# Nanobody design against ribosomal protein L7/L12

The target is 50S ribosomal protein L7/L12 from Candidatus Mesenet.

Target sequence: MNSEINEKSSLLEQILSLDLLQAAELAKELENKLGLPLMGSYAHSTQSSVESGSEAPIVEKTEYSVILKEFGSDKKVSIIKAIREIKVSYNQGELTLKGAMDFIGSLPKAVVSNTSKEEAEKIKKMLIDAGASIVELE

Starting nanobody, numbered sequentially along the chain: QVQLVQSGGGLVQAGGSLRLSCAASVRVSSLLFIGWYRQAPGKQRELVADITSSGSTDYADSGKGRFTISRDNAKNTVYLQMNRLKPEDTAVYYCHALLDDEDPIEAWGQGTQVTVSS

Co-folded model of the target and the binder:
């Protein structure tokens, strides 16, 4: 029991002293012996949580902006109403009717910023339903 | 420049009705929005109802089911029929219009007092 505690401490120091190549080989051997899918997440990163640029990440955005680029020329009223409702509903600031007209006069422009993917998709749909022709998530 | 001339308003007992009128100096059907805002003492001006160039209407929740906005294109006039008035409807009511021109043109009426006594 006491020797197991000392061995864990010594093993930890040995692991910390490994260079990058030795740590990668150790992780691979552990994965093989344990039959775990851990290799995919560890073998390419081998470092502490401080850095993790070694993976070619599919970077999933956590925040999205909904950019209105174009709308049907006959849909101006609907777009103005939709933008104003979206701004209030998603706490993106309040626009007067004149402010919303000025907004659509300076497209392309973000209707909302810093929102989730799910909310951004909903907002995109609201804009399309109101008459937008080009809406992008960025 | 758009000019808006209001009429109507006044004092009414709770449960009563009033009709506000707003005559425009231009065709009301050419305005993107024309309608009514109100401002109670110490409060921000809020939308009551508007009507669009296509004829669609929008109502604030506070007046939905009690207020009706309508447009008479021949008279260049917009009406707000207010029924079942409550003391909390007491405010100055303003006609408001937005015209789409080279630049947006915004116009406000002179305001009319509506007072609902309990």
């Amino acid at each position: 029991m006491n020797s197991e505690i000392n061995e864990k401490s010594s093993l930890l120091e040995q692991i910390l002293s490994l260079d990058l190549l030795q740590a990668a080989e150790l992780a691979k051997e552990l994965e093989n012996k344990l039959g775990l899918p851990l290799m995919g997440s560890y073998a390419h990163s081998t470092q502490s949580s401080v850095e993790s640029g070694s993976e070619a990440p599919i970077v999933e955005k956590t925040e999205y902006s909904v950019i209105l680029k174009e709308f049907g020329s006959d849909k101006k009223v609907s777009i103005i109403k939709a933008i104003r409702e979206i701004k209030v509903s998603y706490n993106q600031g309040e626009l007067t009717l004149k402010g919303a007209m000025d907004f659509i006069g300076s497209l392309p422009k973000a209707v909302v910023s810093n929102t989730s993917k799910e909310e951004a998709e909903k907002i995109k749909k609201m804009l399309i339903d109101a008459g937008a022709s080009i809406v992008e998530l960025e | 420049q758009v000019q808006l001339v209001q009429s109507g308003g006044g004092l009414v007992q709770a449960g009563g009705s009033l009709r506000l009128s707003c005559a425009a100096s231009v065709r009301v059907s050419s305005l993107l929005f024309i309608g009514w805002y109100r401002q109670a003492p110490g409060k921000q001006r809020e939308l009551v109802a508007d009507i669009t160039s296509s004829g669609s209407t929008d109502y604030a929740d506070s007046g939905k089911g009690r207020f009706t906005i309508s447009r008479d294109n021949a008279k260049n006039t917009v009406y707000l029929q207010m029924n079942r008035l409550k003391p909390e409807d007491t405010a100055v009511y303003y006609c408001h219009a937005l015209l789409d021109d080279e630049d947006p043109i915004e116009a406000w009426g002179q305001g009319t007092q509506v007072t609902v006594s309990s």

All structures and binding changes here are computed from modelled interfaces, and none is measured.

Candidate 1. The nanobody replacements F33V in CDR1 and T52F in CDR2 decrease predicted affinity. One removes an aromatic ring and the other adds one. Neither this candidate nor the starting design settles into a reliable pose, so contacts cannot explain the drop. The starting design remains the template, the best design so far.

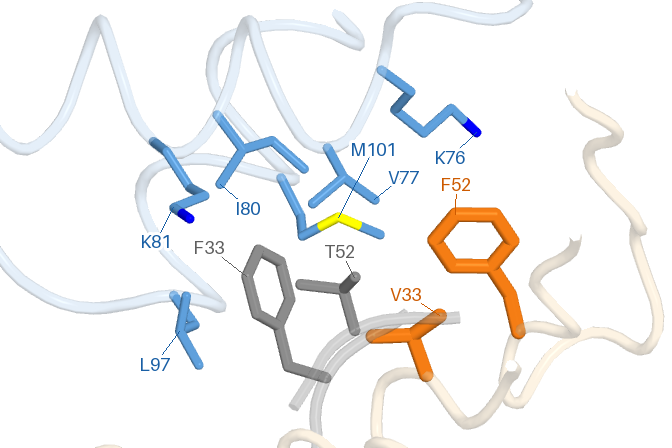
F33V and T52F near target V77, I80, K81 and L97, with old side chains in gray, new ones in orange and target residues in blue. Only one of the repeated predictions is pictured each time, with dashes for its possible hydrogen bonds; the text goes by what most predictions agree on, which may be fewer bonds.

Candidate 2. With T52N in CDR2 and P104F in CDR3, the nanobody underperforms the template in silico. Asparagine makes position 52 more polar, while phenylalanine swaps a rigid proline for a large hydrophobic group. The pose is still too uncertain to show which matters, and both are dropped.

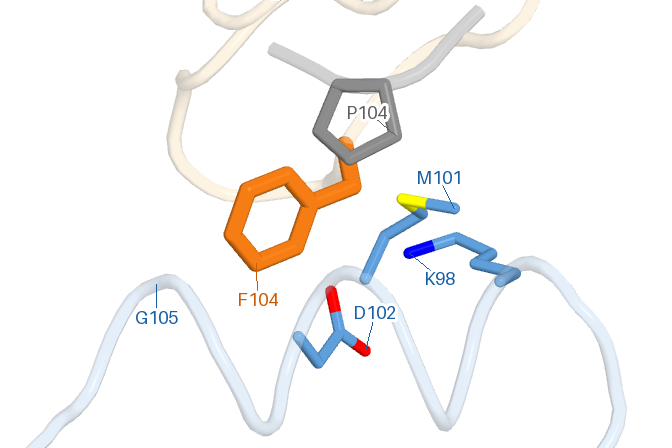
P104F with target K98, M101, D102 and G105.

Candidate 3. Pairing S56K in CDR2 with P104L is predicted to be harmful. The nanobody gains a positive charge and a hydrophobic side chain, but still has no dependable placement from which to read a cause. The template stays as it is.

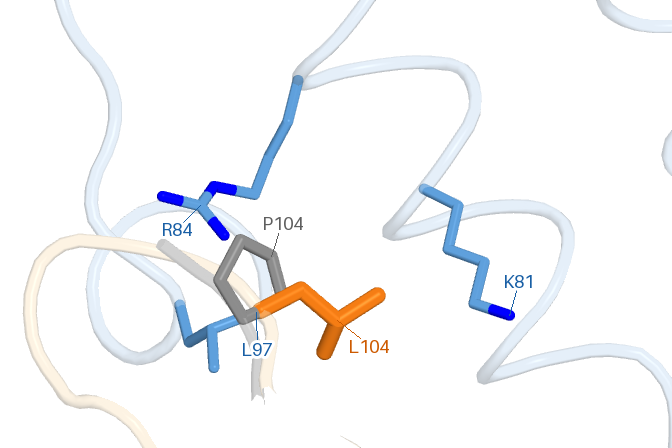
P104L with target K81, R84 and L97, the old binder laid onto the new pose.

Candidate 4. S56N and P104E leave predicted affinity about the same. Neither the asparagine nor the glutamate keeps a consistent hold on the target, which fits a neutral result. The pair is harmless in the model, but it is not kept.

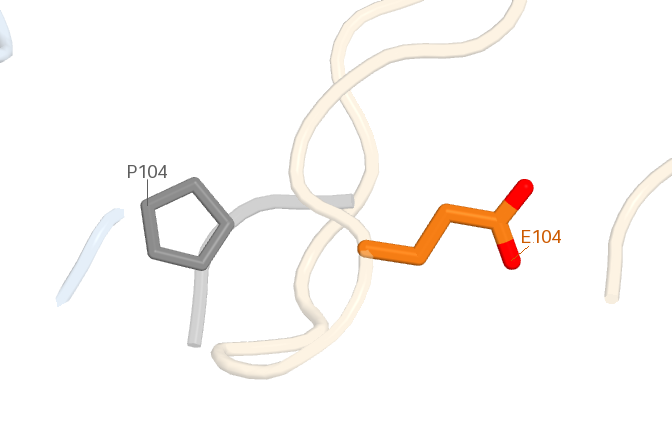
P104E, with the old binder laid onto the new pose and no target residue close enough to draw.

Candidate 5. Predicted affinity increases with E102P and I105D, both in CDR3. The template offers no trustworthy contacts for comparison, but the new D105 grazes target K98, putting an acid near a lysine. The nanobody's P102 makes no lasting contact, though proline could help by restricting the loop's shape. Either may be responsible, and both enter the template.

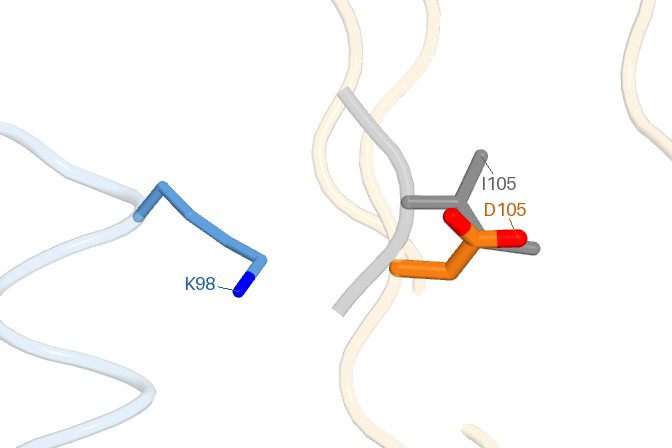
I105D with target K98.

Candidate 6. T52D in CDR2 and D101G in CDR3 together outperform the template in silico by a wide margin. The old T52 rests against target V77, and aspartate keeps that contact while adding a salt bridge to target K81. Nanobody position 101 has no stable contact before or after, although glycine gives the loop more freedom.

Elsewhere, nanobody D105 now forms a salt bridge with target K98. It also comes close to the like-charged target D102, and nanobody P104 leaves target M101. The new acid-lysine pairs plausibly outweigh these costs, though the two replacements cannot be credited separately. This candidate becomes the template.

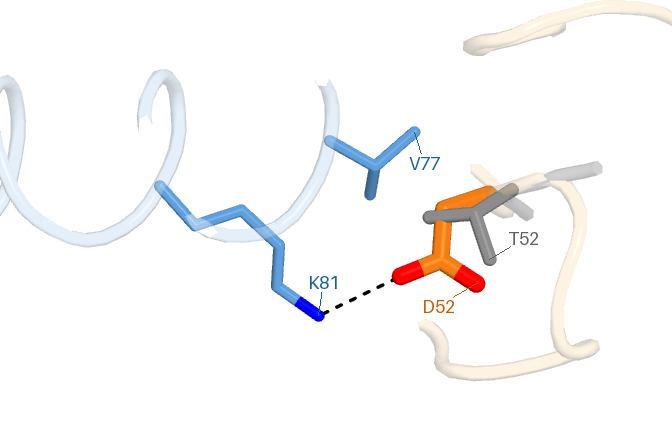
T52D with target V77 and K81.

Candidate 7. Combining F33V with S53Y in CDR2 sharply decreases predicted affinity. The template's F33 lies against target V77, I80, K81 and L97, a largely hydrophobic surface that suits a broad ring. Valine only brushes L97. Tyrosine at 53 meets target V77 more fully than serine does, but the salt bridges from nanobody D52 and D105 disappear.

The nanobody picks up a bridge from D50 to target K81, along with contacts from H96 to target L97 and from P104 to target M101. These apparently fall short of making up the loss, and the template is unchanged.

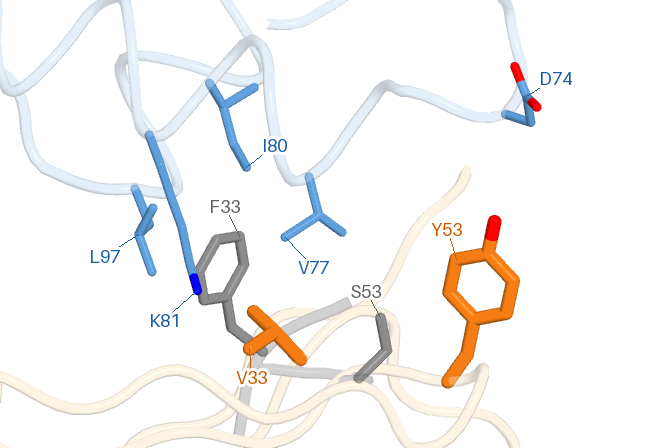
F33V and S53Y with target D74, V77, I80, K81 and L97.

Candidate 8. S56Y in CDR2 and E106L in CDR3 are predicted to be very harmful. In the template, S56 hydrogen bonds to target K81 and E106 lies along target K98. Tyrosine may be too long to preserve that bond, and leucine removes a negative charge beside a lysine. The candidate has no reliable pose in which to check either idea, and it is discarded.

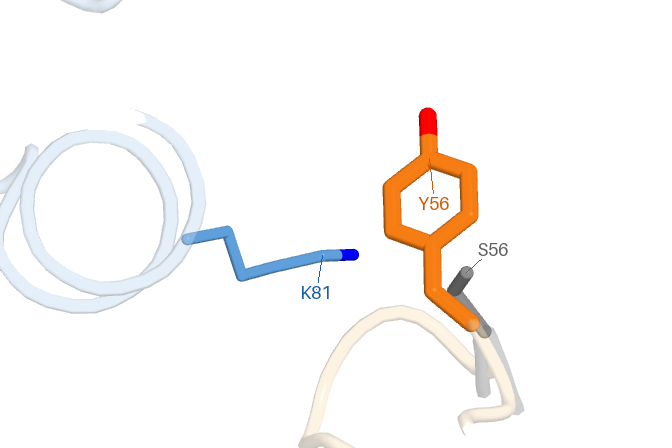
S56Y with target K81, the variant laid onto the earlier design's pose.

Candidate 9. The neighboring CDR3 replacements L98I and L99Q are predicted to be helpful. Isoleucine sits against target L97, K98 and M101, just as leucine does, and glutamine keeps the same glancing contact with target M101. The visible gains lie nearby, where nanobody H96 now meets target L97 and nanobody D105 meets target M101. Isoleucine branches closer to the backbone and may seat the loop differently, or a polar residue may better suit the edge of the interface. Both join the template.

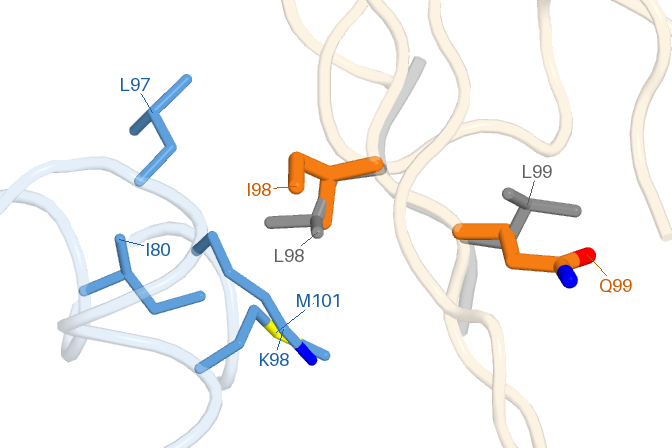
L98I and L99Q with target I80, L97, K98 and M101.

Candidate 10. With D50I and S53V in CDR2, predicted affinity decreases steeply. The template's D50 only skims target L97, and its S53 only skims target V77. Hydrophobic side chains might seem a good match for those neighbors, yet the model can no longer place the nanobody reliably. Such light contacts do not explain so large a loss. Neither replacement is kept.

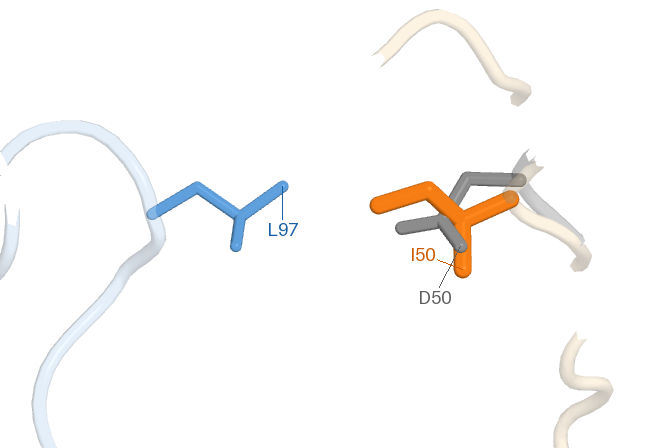
D50I with target L97, the variant laid onto the earlier design's pose.

Candidate 11. F33L and the CDR3 replacement D100E underperform badly in silico. Both look conservative, but both alter well-connected residues. Leucine lacks the flat face that F33 presents to target V77, I80, K81 and L97. Glutamate keeps the charge of D100, which forms a salt bridge with target K76, but carries it one carbon farther out. The pose becomes uncertain, suggesting that exact shape matters at one or both sites. The template stands.

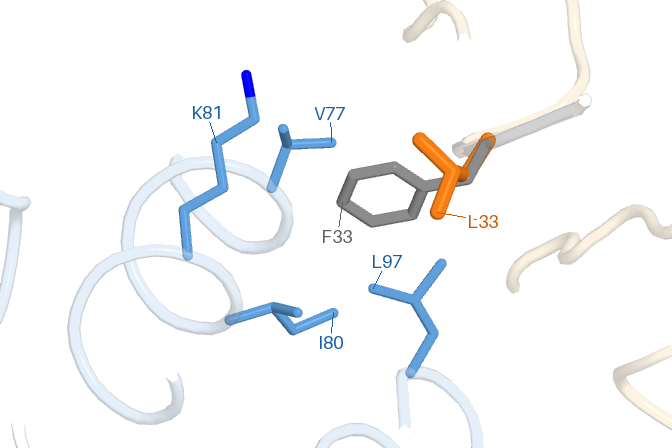
F33L with target V77, I80, K81 and L97, the variant laid onto the earlier design's pose.

Candidate 12. A large decrease in predicted affinity follows F33Y and I98L. No dependable pose survives. Leucine at nanobody position 98 reaches target L97, K98 and M101 in an earlier template, so suspicion falls more on the tyrosine, whose hydroxyl may be hard to accommodate near target I80 and L97. That remains an inference, since the two change together. The template keeps F33 and I98.

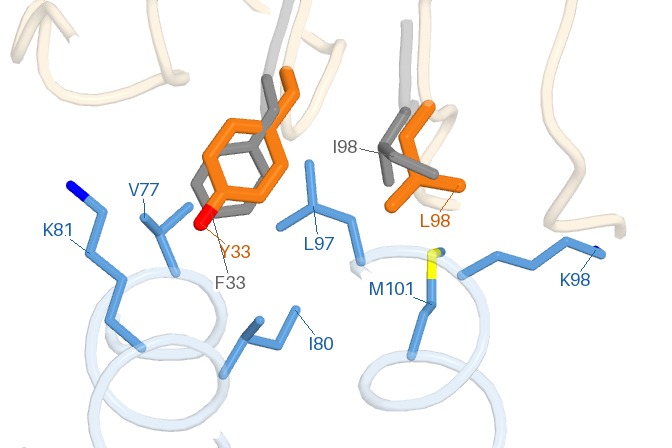
F33Y and I98L with target V77, I80, K81, L97, K98 and M101.

Candidate 13. The CDR3 pair I98D and D103R is predicted to do great harm. Aspartate puts a charge where isoleucine covers the hydrophobic target residues L97 and M101 and also touches target K98. Arginine reverses the charge of nanobody D103, which lightly contacts the same lysine. Lost hydrophobic contact and new repulsion are both plausible causes, but the pose is too uncertain to tell. The candidate is set aside.

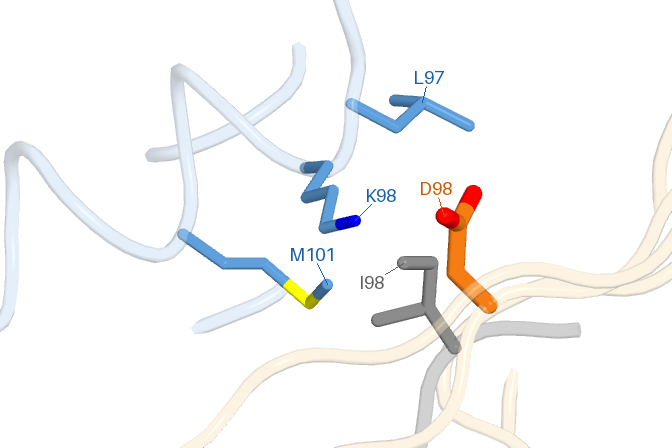
I98D with target L97, K98 and M101.

Candidate 14. Introducing S53R and H96A makes the nanobody underperform heavily in silico. Alanine removes the ring that H96 sets against target L97. Arginine brings bulk and positive charge to a spot where serine just reaches target V77, on a surface already rich in lysine. Either could account for the loss of a well-defined pose, and neither goes forward.

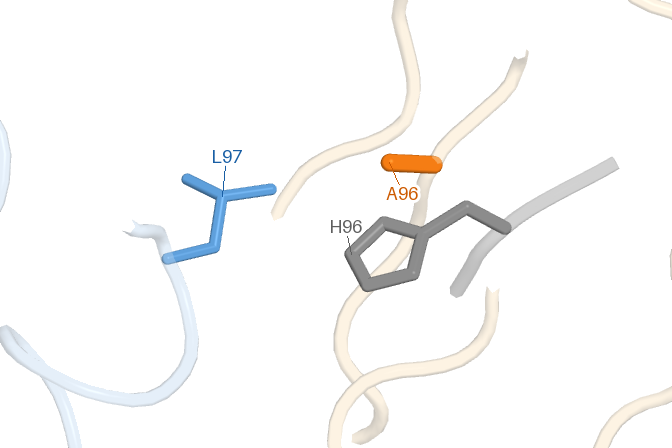
H96A with target L97.

Candidate 15. S54D in CDR2 and D105I in CDR3 greatly decrease predicted affinity. Nanobody position 54 goes from no consistent contact to a faint one with target V77. Restoring the original isoleucine at 105 removes the unfavorable approach to target D102, but also the salt bridge to target K98 and the contact with target M101.

Nanobody P104 returns to target M101, while L32, F33 and H96 lose touch with target V77, K81 and L97, respectively. This wider loosening suggests that D105 helps hold the interface in place. The template is retained.

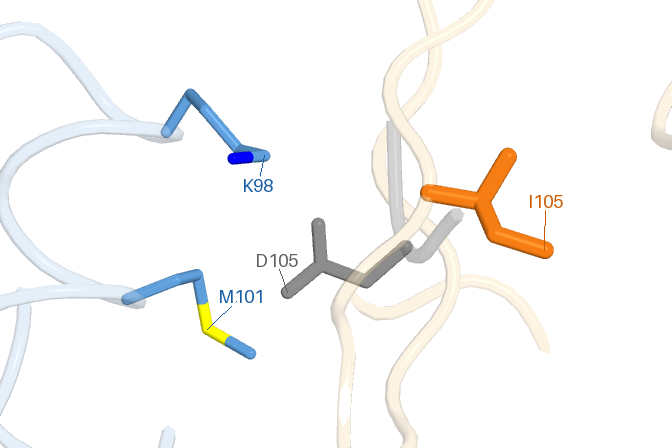
D105I with target K98 and M101.

Candidate 16. H96N and D105K are predicted to be harmful. Asparagine gives up histidine's contact with target L97. Lysine might be expected to pair with target D102, but it finds no stable partner, and the aspartate's links to target K98 and M101 are gone.

The nanobody appears to shift toward its framework. Its Y37 meets target T96 and hydrogen bonds to the backbone of target L97, whose side chain also meets nanobody L47. Meanwhile, nanobody L32 leaves target K76 and F33 leaves target K81. The exchange seems a poor one, and the template stays.

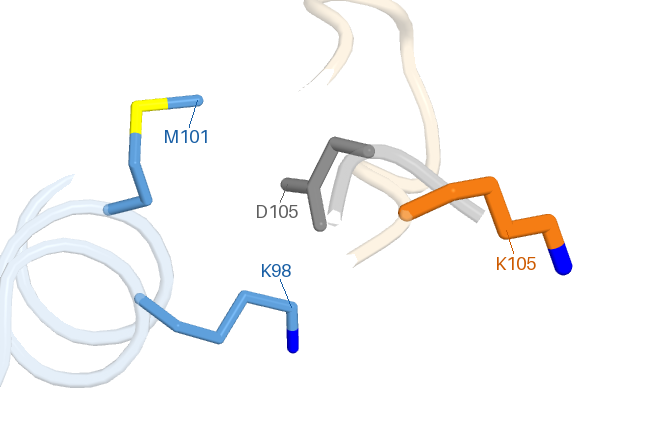
D105K with target K98 and M101.

Candidate 17. With the adjacent CDR1 replacements L32F and F33D, predicted affinity decreases drastically. The template's L32 nestles against target K76, V77 and M101, where a phenylalanine may be too bulky. Aspartate at 33 could in principle pair with target K81, but it replaces the ring covering target V77, I80 and L97 with a small charged group. The pose is no longer reliable, and both replacements are rejected.

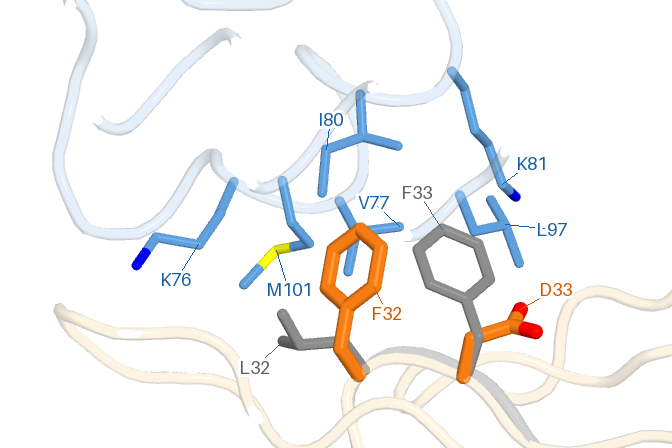
L32F and F33D with target K76, V77, I80, K81, L97 and M101, the variant laid onto the earlier design's pose.

The best design overall is candidate 9, which carries T52D, L98I, L99Q, D101G, E102P and I105D. It far outperforms the starting nanobody in silico, and the model is confident about its interface.

Final sequence: QVQLVQSGGGLVQAGGSLRLSCAASVRVSSLLFIGWYRQAPGKQRELVADIDSSGSTDYADSGKGRFTISRDNAKNTVYLQMNRLKPEDTAVYYCHAIQDGPDPDEAWGQGTQVTVSS

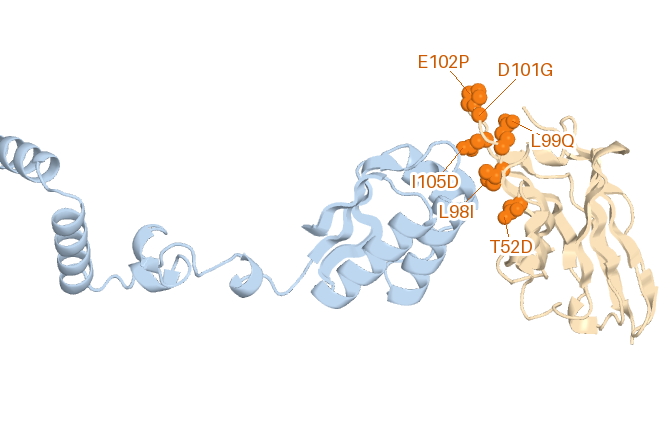
The whole final complex, with the target in pale blue, the nanobody in pale orange and the side chains that differ from the start as orange spheres.

The predictions favor a binder that covers the target's helical hydrophobic patch of V77, I80, L97 and M101. In this nanobody, that means phenylalanine at 33, aliphatic side chains at 32 and 98, and histidine at 96 against target L97. Every candidate that replaces F33 does worse, even with leucine or tyrosine, although each carries a second replacement too.

Around that patch, the predictions favor acids facing the target's lysines. Nanobody D52 pairs with target K81, D100 with target K76 and D105 with target K98, which nanobody E106 also touches. Small polar residues remain the preferred choices at nanobody positions 50, 53 and 56. Since all replacements come in pairs, the warnings are tentative, but the models argue against adding bulk or hydrophobicity at those CDR2 sites, putting charge at 33 or 98, and removing or reversing the acids near target K98.